Engineer: The target is 50S ribosomal protein L29 from Planctomycetota: MTELLTAEAYEQTKEKLRDLEVRLAEIEKRTDLVPRHLANVRRSYKMMMRQYLEETKLYEAKQLKQNR

The starting antibody Fv is: VH: QVQLVQSGAEMKKPGASVKVSCKASGYTFTLHDIHWVRQAPGQGLEWMGWINPYSGKTNYAQKFQDWVTMTRDTSINTAYMELRLRSDDTAVYYCARVQILNASFVLADWGQGTLVTVSS VL: DIQMTQSPSFLSASVGDRVTITCRASQGILKLLAWYQQKPGKAPKLLIYAADKLQRGVPSRFGGSGSGTEFTLTISSLQPEDFATYYCQQVLITPYTFGPGTKVEIK

Folding the sequences together gives this model.
């Protein structure tokens, strides 16, 4: 079950998704980080972003159905 | 091996401020958020907020919003929590490092705690 | 804010017992729940993340389950070093609240 149940959870999840997008963009610019550690962090961020995107899309779809 | 070493115990009066330090080693400091959690004597754990050590961005629990300031110094791998003290702020203050595991984040590594005693 | 509760608040058990601790959230939190162990005078130690995943280095007698609003921590055969206080924490929305704790003592 990946469905967000409240507007507060949805808004915070969107905020977290935007924050991870910023962090990922900043990591891609870095040349001073240990390559293995960077790769692990990048992978973790992308996994989390994928989850947050799925959750927010499901909530948005539910809201459209309710507004019809 | 990840270590978070915190500054020593403090004794303060209401209205004073305390600044607790948390020195990190064993990992790349700027890649992992630091959370601050406190525990009053005989009580449970209370989440205070987090800091992103790369950007310096913070998020505070609303209860602490006007009272706490979280900062860091990346040149010495150290996070700080400064709190303007009230009489009910006696607690052990912990810093903790976030790890992201299986699309969840958790407080995987903790400092030893810093006792702040507030007496009138 | 999401309220977290735990039951029981306190339990007394013997070495070798199976122990179950329950954590409840005031709203659904998916599987975004962690369990921590804390001994007197020490910092909390992560045991379980994502409701049911064992942190590296944690003995296999610890297990977690649940999703949504109800979660359990199980110790399959209690050992002397397991006498501690156990906390759950939700990590869905700020403030990332902890449960009030469950103290496990030797009978």

How does it sit?

Analyst: Every structure and binding effect here is a computed prediction, presumably a reasonable guess, and none is a measurement. Numbering is sequential along each chain; binder residues carry VH or VL, and unprefixed ones are the target's.

The site is mostly helical. VH Asp33 forms a salt bridge with Arg23, while VH Leu31, Ile100 and Ala103 cover a largely nonpolar stretch including Ile27, Val41, Tyr45 and Met48. VL CDR-L3 lies along Glu8, Ala9, Gln12 and Lys16, hydrogen bonding to the last two.

Engineer: What does VH T28I/L31I do in CDR-H1?

Analyst: Predicted binding is about unchanged, so the start remains the incumbent. VH position 28 trades a hydrogen bond to His37 for nonpolar contact with Leu33. VH Ile31 still meets Ile27 and Val41 and adds a backbone hydrogen bond to Tyr45. Gains and losses may cancel.

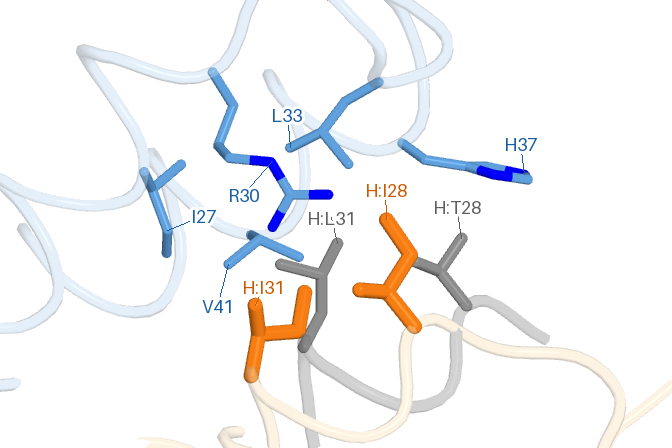
VH T28I/L31I beside target Ile27, Leu33, His37 and Val41, with old side chains gray, new ones orange and target residues blue. Throughout, dashed lines are the polar contacts of just the one model drawn; the text follows the consensus of the predictions, so the two can differ.

Engineer: And VL I93G/T94K in CDR-L3?

Analyst: The modelled interaction gets much weaker. VL Ile93 lay against Glu8, Ala9 and Gln12, and VL Thr94 hydrogen bonded to Gln12. The variant cannot be placed reliably. Glycine removes a nonpolar side chain and lysine adds charge near Lys16, so either could be responsible.

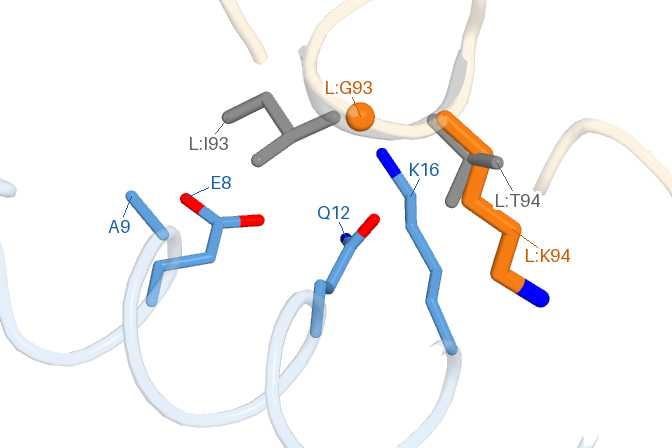
VL I93G/T94K laid onto the earlier pose, with target Glu8, Ala9, Gln12 and Lys16.

Engineer: What about VH K57Y with VL I93D?

Analyst: It is predicted to bind worse, and its placement is uncertain. VH Lys57, in CDR-H2, had no consistent contact in the starting design. Aspartate replacing VL Ile93 would bring negative charge near Glu8, a plausible penalty, though the substitutions cannot be separated.

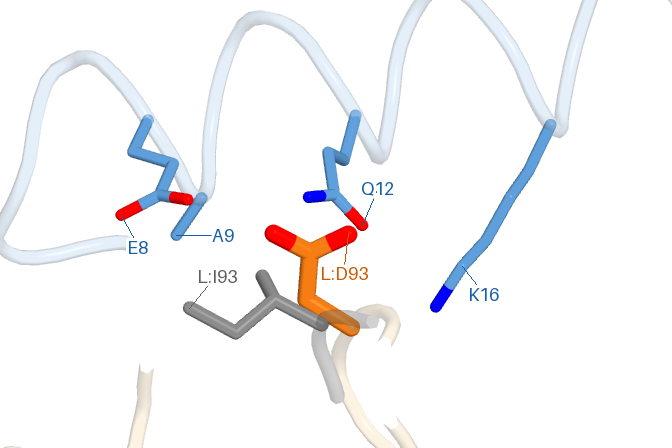
VL I93D laid onto the earlier pose, with target Glu8, Ala9, Gln12 and Lys16.

Engineer: How does VH A103P with VL T94N fare?

Analyst: The predicted effect is positive, making this the incumbent. In CDR-H3, VH Pro103 meets Tyr45 and Met48, where alanine met Met48 and Gln51. VL Asn94 keeps only the backbone hydrogen bond to Gln12. VL contacts with Leu5 and Thr6 appear, while VH Thr28 releases His37 and VH Ile100 leaves Ser44 and Met48. Proline may steady the loop against a nonpolar patch, but the credit is shared.

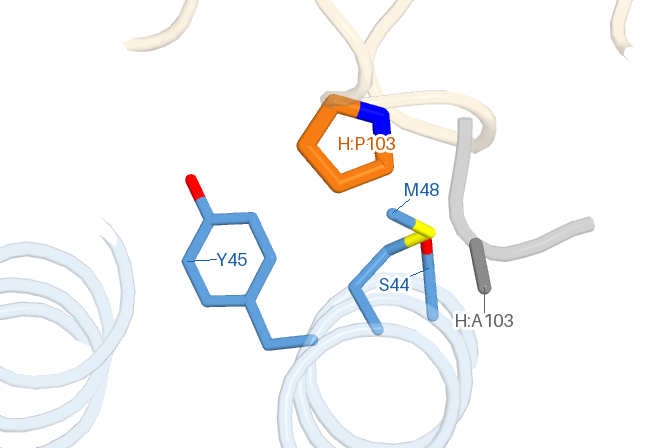
VH A103P with target Ser44, Tyr45 and Met48, the old binder laid onto the new pose.

Engineer: What happens with VH L31F alone?

Analyst: The predicted effect is strongly negative. In the incumbent, VH Leu31 touches Leu33 and His37. Phenylalanine touches Ile27, Leu33 and Val41, and across the interface VL Leu92 loses Leu5. The contacts look reasonable and do not explain the size of the drop; perhaps the rigid ring is too bulky.

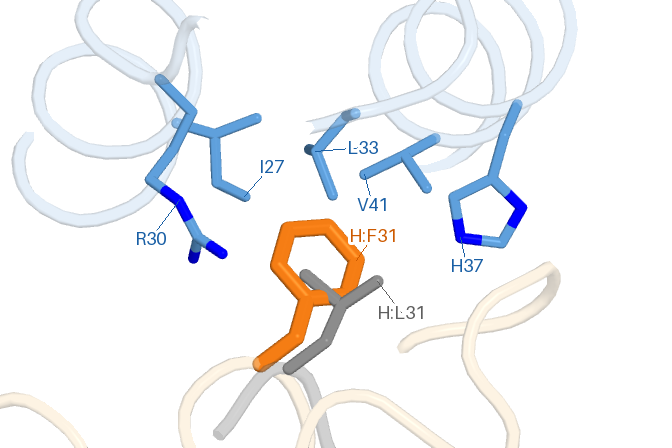
VH L31F with target Ile27, Arg30, Leu33, His37 and Val41.

Engineer: And VH L31E with VL L92S?

Analyst: That is predicted to bind much worse, with no dependable pose. VH Leu31 covered Leu33 and His37; VL Leu92 covered Leu5 and Ala9 and made a backbone hydrogen bond to Lys16. Turning both leucines polar probably sacrifices nonpolar burial at both ends of the site.

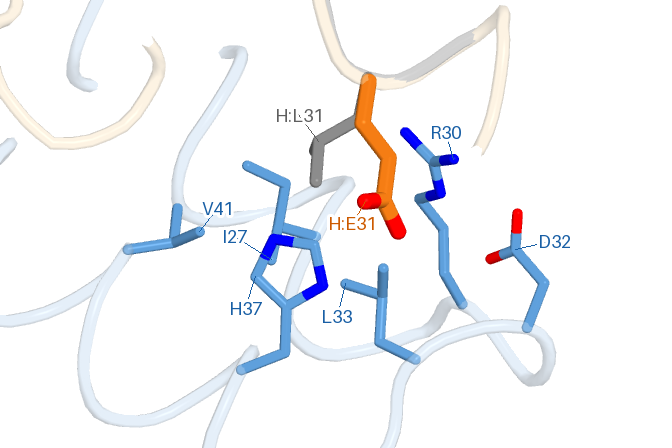
VH L31E laid onto the earlier pose, with target Ile27, Leu33, His37 and Val41.

Engineer: What does VH D33E with VL Y96E give?

Analyst: A much weaker modelled interaction, again without a trustworthy placement. VH Asp33 paired with Arg23, and VL Tyr96 rested against Lys16. Glutamates might seem suited to both basic partners, but extra length could spoil the salt bridge, or losing the ring could unsettle CDR-L3.

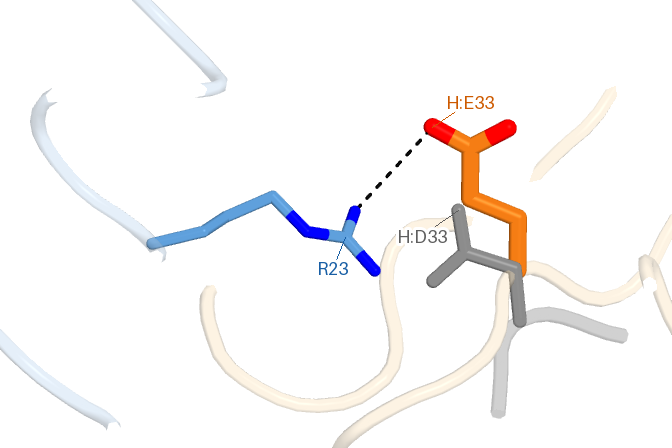
VH D33E with target Arg23.

Engineer: How about VL L30N/N94L?

Analyst: Predicted binding gets worse. In CDR-L1, VL Leu30 lay against Leu5 and Glu55, whereas asparagine reaches only Glu3. VL Leu94 retains the backbone bond to Gln12, but a salt bridge between VH Lys57 and Asp19 disappears. Lost nonpolar cover on Leu5 may contribute.

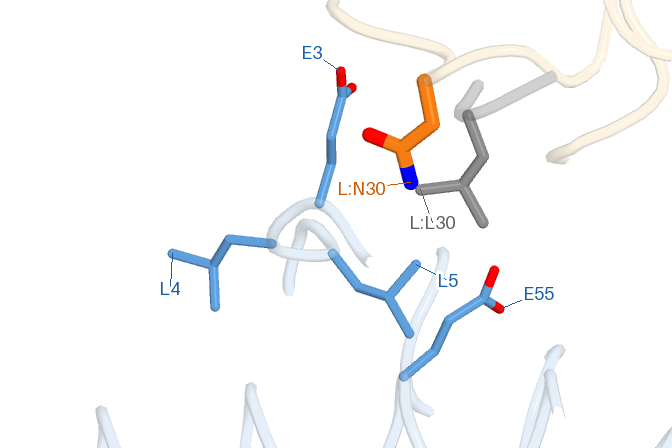
VL L30N with target Glu3, Leu4, Leu5 and Glu55.

Engineer: What is the effect of VL L32R/I93L?

Analyst: The modelled interaction gets stronger, and this becomes the incumbent. VL Leu32, in CDR-L1, had no lasting contact; arginine forms a salt bridge with Glu55. VL Leu93 meets Glu8, Ala9 and Gln12, as isoleucine did. VL Leu30 and Ser67 pick up Glu3, although CDR-L3 loses some contact with Lys16 and Leu5. The new charge pair is an attractive explanation, but this step does not isolate it.

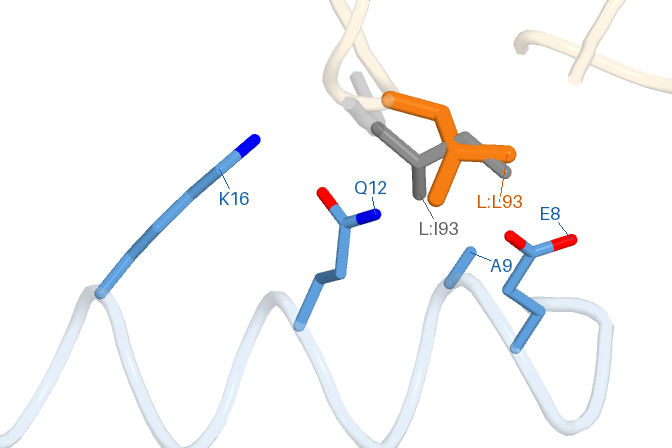
VL I93L with target Glu8, Ala9, Gln12 and Lys16.

Engineer: And VL R32A/L93F?

Analyst: Its predicted effect is strongly negative. VL Ala32 cannot bridge to Glu55, and VL Phe93 keeps Ala9 and Gln12 but loses Glu8. The salt bridge from VH Lys57 to Asp19 also goes. Extra CDR-H3 contacts with Asn40, Ser44 and Met48 apparently do not compensate.

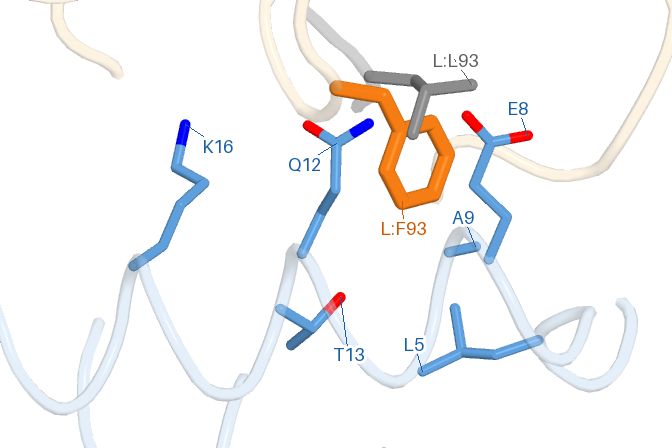
VL L93F with target Glu8, Ala9, Gln12 and Lys16.

Engineer: What does VH D33P do by itself?

Analyst: The design is predicted to bind far worse. The salt bridge to Arg23 vanishes, and proline makes no sustained contact. Nearby, VH Leu31 loses Leu33, VH Asn52 loses Arg23 and VH Tyr54 loses Arg30. The aspartate seems to anchor this region, though proline could also distort the backbone.

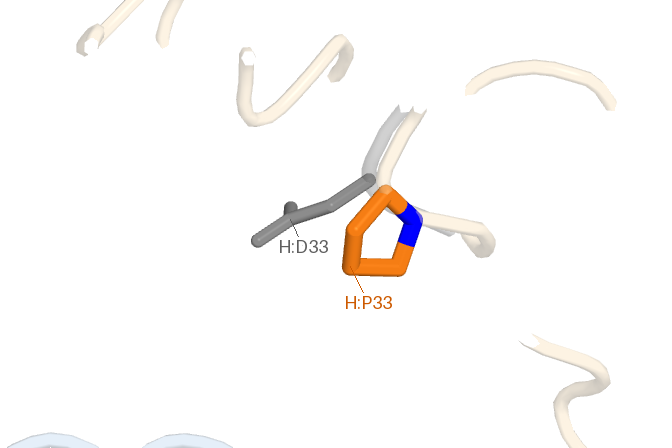
VH D33P, with the old binder laid onto the new pose and no target residue close enough to draw.

Engineer: What about VH Q99E in CDR-H3?

Analyst: It is predicted to bind better and is carried forward as the incumbent. Neither glutamine nor glutamate consistently touches the target, and the one gain is VH Leu101 meeting Asn40. The contacts hardly explain the result; loop shape or longer-range electrostatics might.

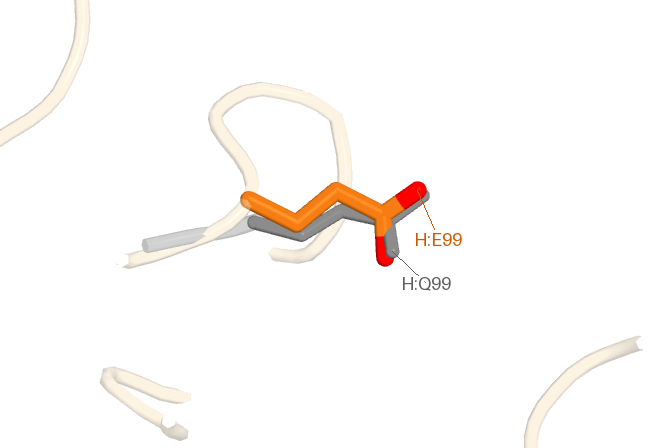
VH Q99E, with no target residue close enough to draw.

Engineer: And VL N94Y?

Analyst: The predicted effect is essentially neutral, so VL Asn94 stays. Tyrosine preserves the backbone hydrogen bond to Gln12 and adds contact with Gln12 and Lys16. A backbone bond can survive different side chains, and the extra surface apparently buys little.

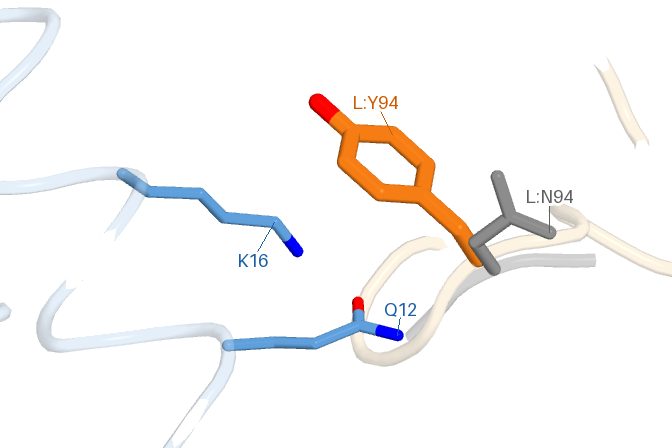
VL N94Y with target Gln12 and Lys16.

Engineer: How does VL L92P fare?

Analyst: The modelled interaction weakens. VL Leu92 touched Ala9 and made a backbone hydrogen bond to Lys16; proline gives up both and meets Tyr52. VL Leu93 loses Glu8, and VL Asp1 comes near that like charge. Proline's constrained backbone may reshape CDR-L3 unfavorably.

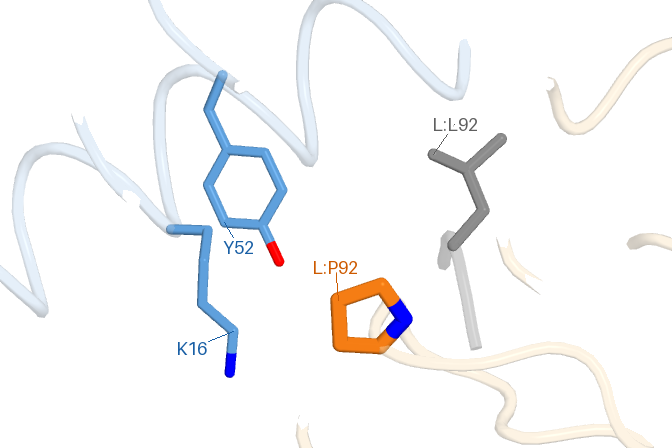
VL L92P with target Lys16 and Tyr52, the old binder laid onto the new pose.

Engineer: What comes of VH L31N/D33S?

Analyst: The predicted effect is negative, and the pose shifts. VH Leu31 by now lies against Arg30, Leu33, His37 and Val41; asparagine instead hydrogen bonds to Glu26. VH Ser33 loses the Arg23 salt bridge. New backbone bonds from CDR-H3 to Arg23 and Tyr45 seem insufficient to replace the nonpolar contact and the charge pair.

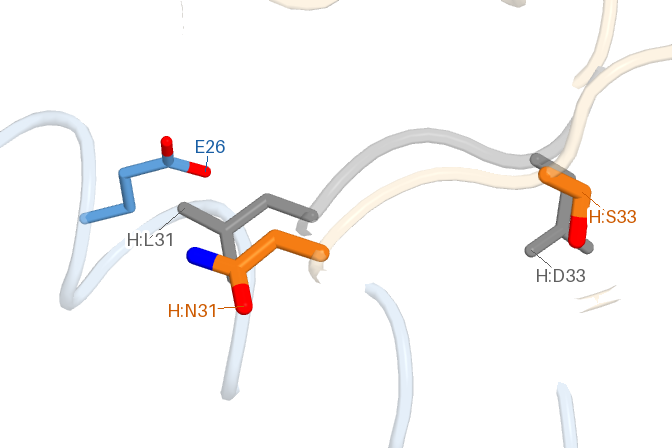
VH L31N/D33S with target Glu26, the old binder laid onto the new pose.

Engineer: And VL R32L/L93I, which restores two starting residues?

Analyst: Binding is predicted to be much worse. VL Arg32 bridged to Glu55 and leaned on Tyr52, despite sitting near the like-charged Lys16. Leucine only grazes Gln51 and Tyr52. VL Ile93 still meets Glu8 and Ala9 and adds Gln12. That points toward the lost salt bridge, although the two positions again change together.

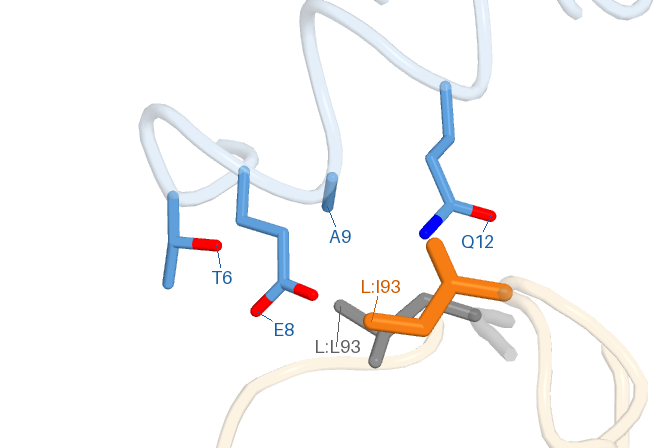
VL L93I with target Thr6, Glu8, Ala9 and Gln12.

Engineer: What about VL R32W/L93R?

Analyst: The modelled interaction gets far weaker, with a shifted pose. VL Trp32 meets Met48 instead of Glu55 and Tyr52. VL Arg93 finds no stable partner, even though the leucine it replaces touched acidic Glu8. VH contacts with Arg23 and Glu26 are lost too. An opposite charge nearby evidently does not guarantee a salt bridge.

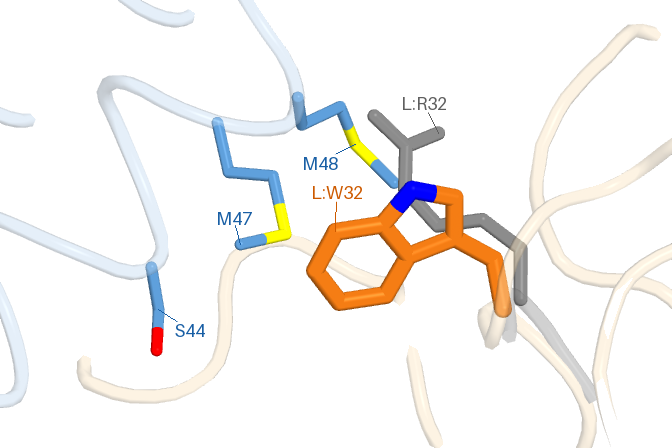
VL R32W with target Ser44, Met47 and Met48, the old binder laid onto the new pose.

Engineer: Which design comes out best overall?

Analyst: The one carrying VH Q99E/A103P and VL L32R/I93L/T94N. It is predicted to bind far better than the start, with a confidently modelled interface: VH: QVQLVQSGAEMKKPGASVKVSCKASGYTFTLHDIHWVRQAPGQGLEWMGWINPYSGKTNYAQKFQDWVTMTRDTSINTAYMELRLRSDDTAVYYCARVEILNPSFVLADWGQGTLVTVSS VL: DIQMTQSPSFLSASVGDRVTITCRASQGILKRLAWYQQKPGKAPKLLIYAADKLQRGVPSRFGGSGSGTEFTLTISSLQPEDFATYYCQQVLLNPYTFGPGTKVEIK

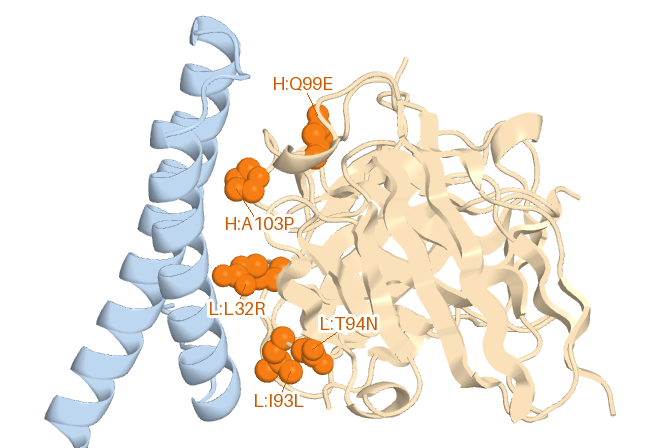
The final complex, with the target pale blue, the binder pale orange and side chains that differ from the start as orange spheres.

Engineer: So what does this target want from a binder?

Analyst: The predictions favor well-placed charge pairs among moderately sized nonpolar side chains. VH Asp33 pairs with Arg23, VH Lys57 with Asp19, and VL Arg32 with Glu55, though the arginine's benefit is only seen together with VL Leu93.

They favor an aliphatic residue at VH 31, facing Leu33, His37 and Val41, and leucines at VL 30, 92 and 93 along the target's N-terminal stretch. In CDR-H3, VH Ile100 and Pro103 cover Val41, Tyr45 and Met48, while VH Glu99 seems to help indirectly. VL 94 bonds to Gln12 through its backbone and accepts asparagine or tyrosine about equally.

The clearest things to avoid are phenylalanine at VH 31 and proline at VH 33 or VL 92, each unfavorable alone. Paired substitutions also argue, less directly, against making those leucines polar or charged, or giving up VL Arg32.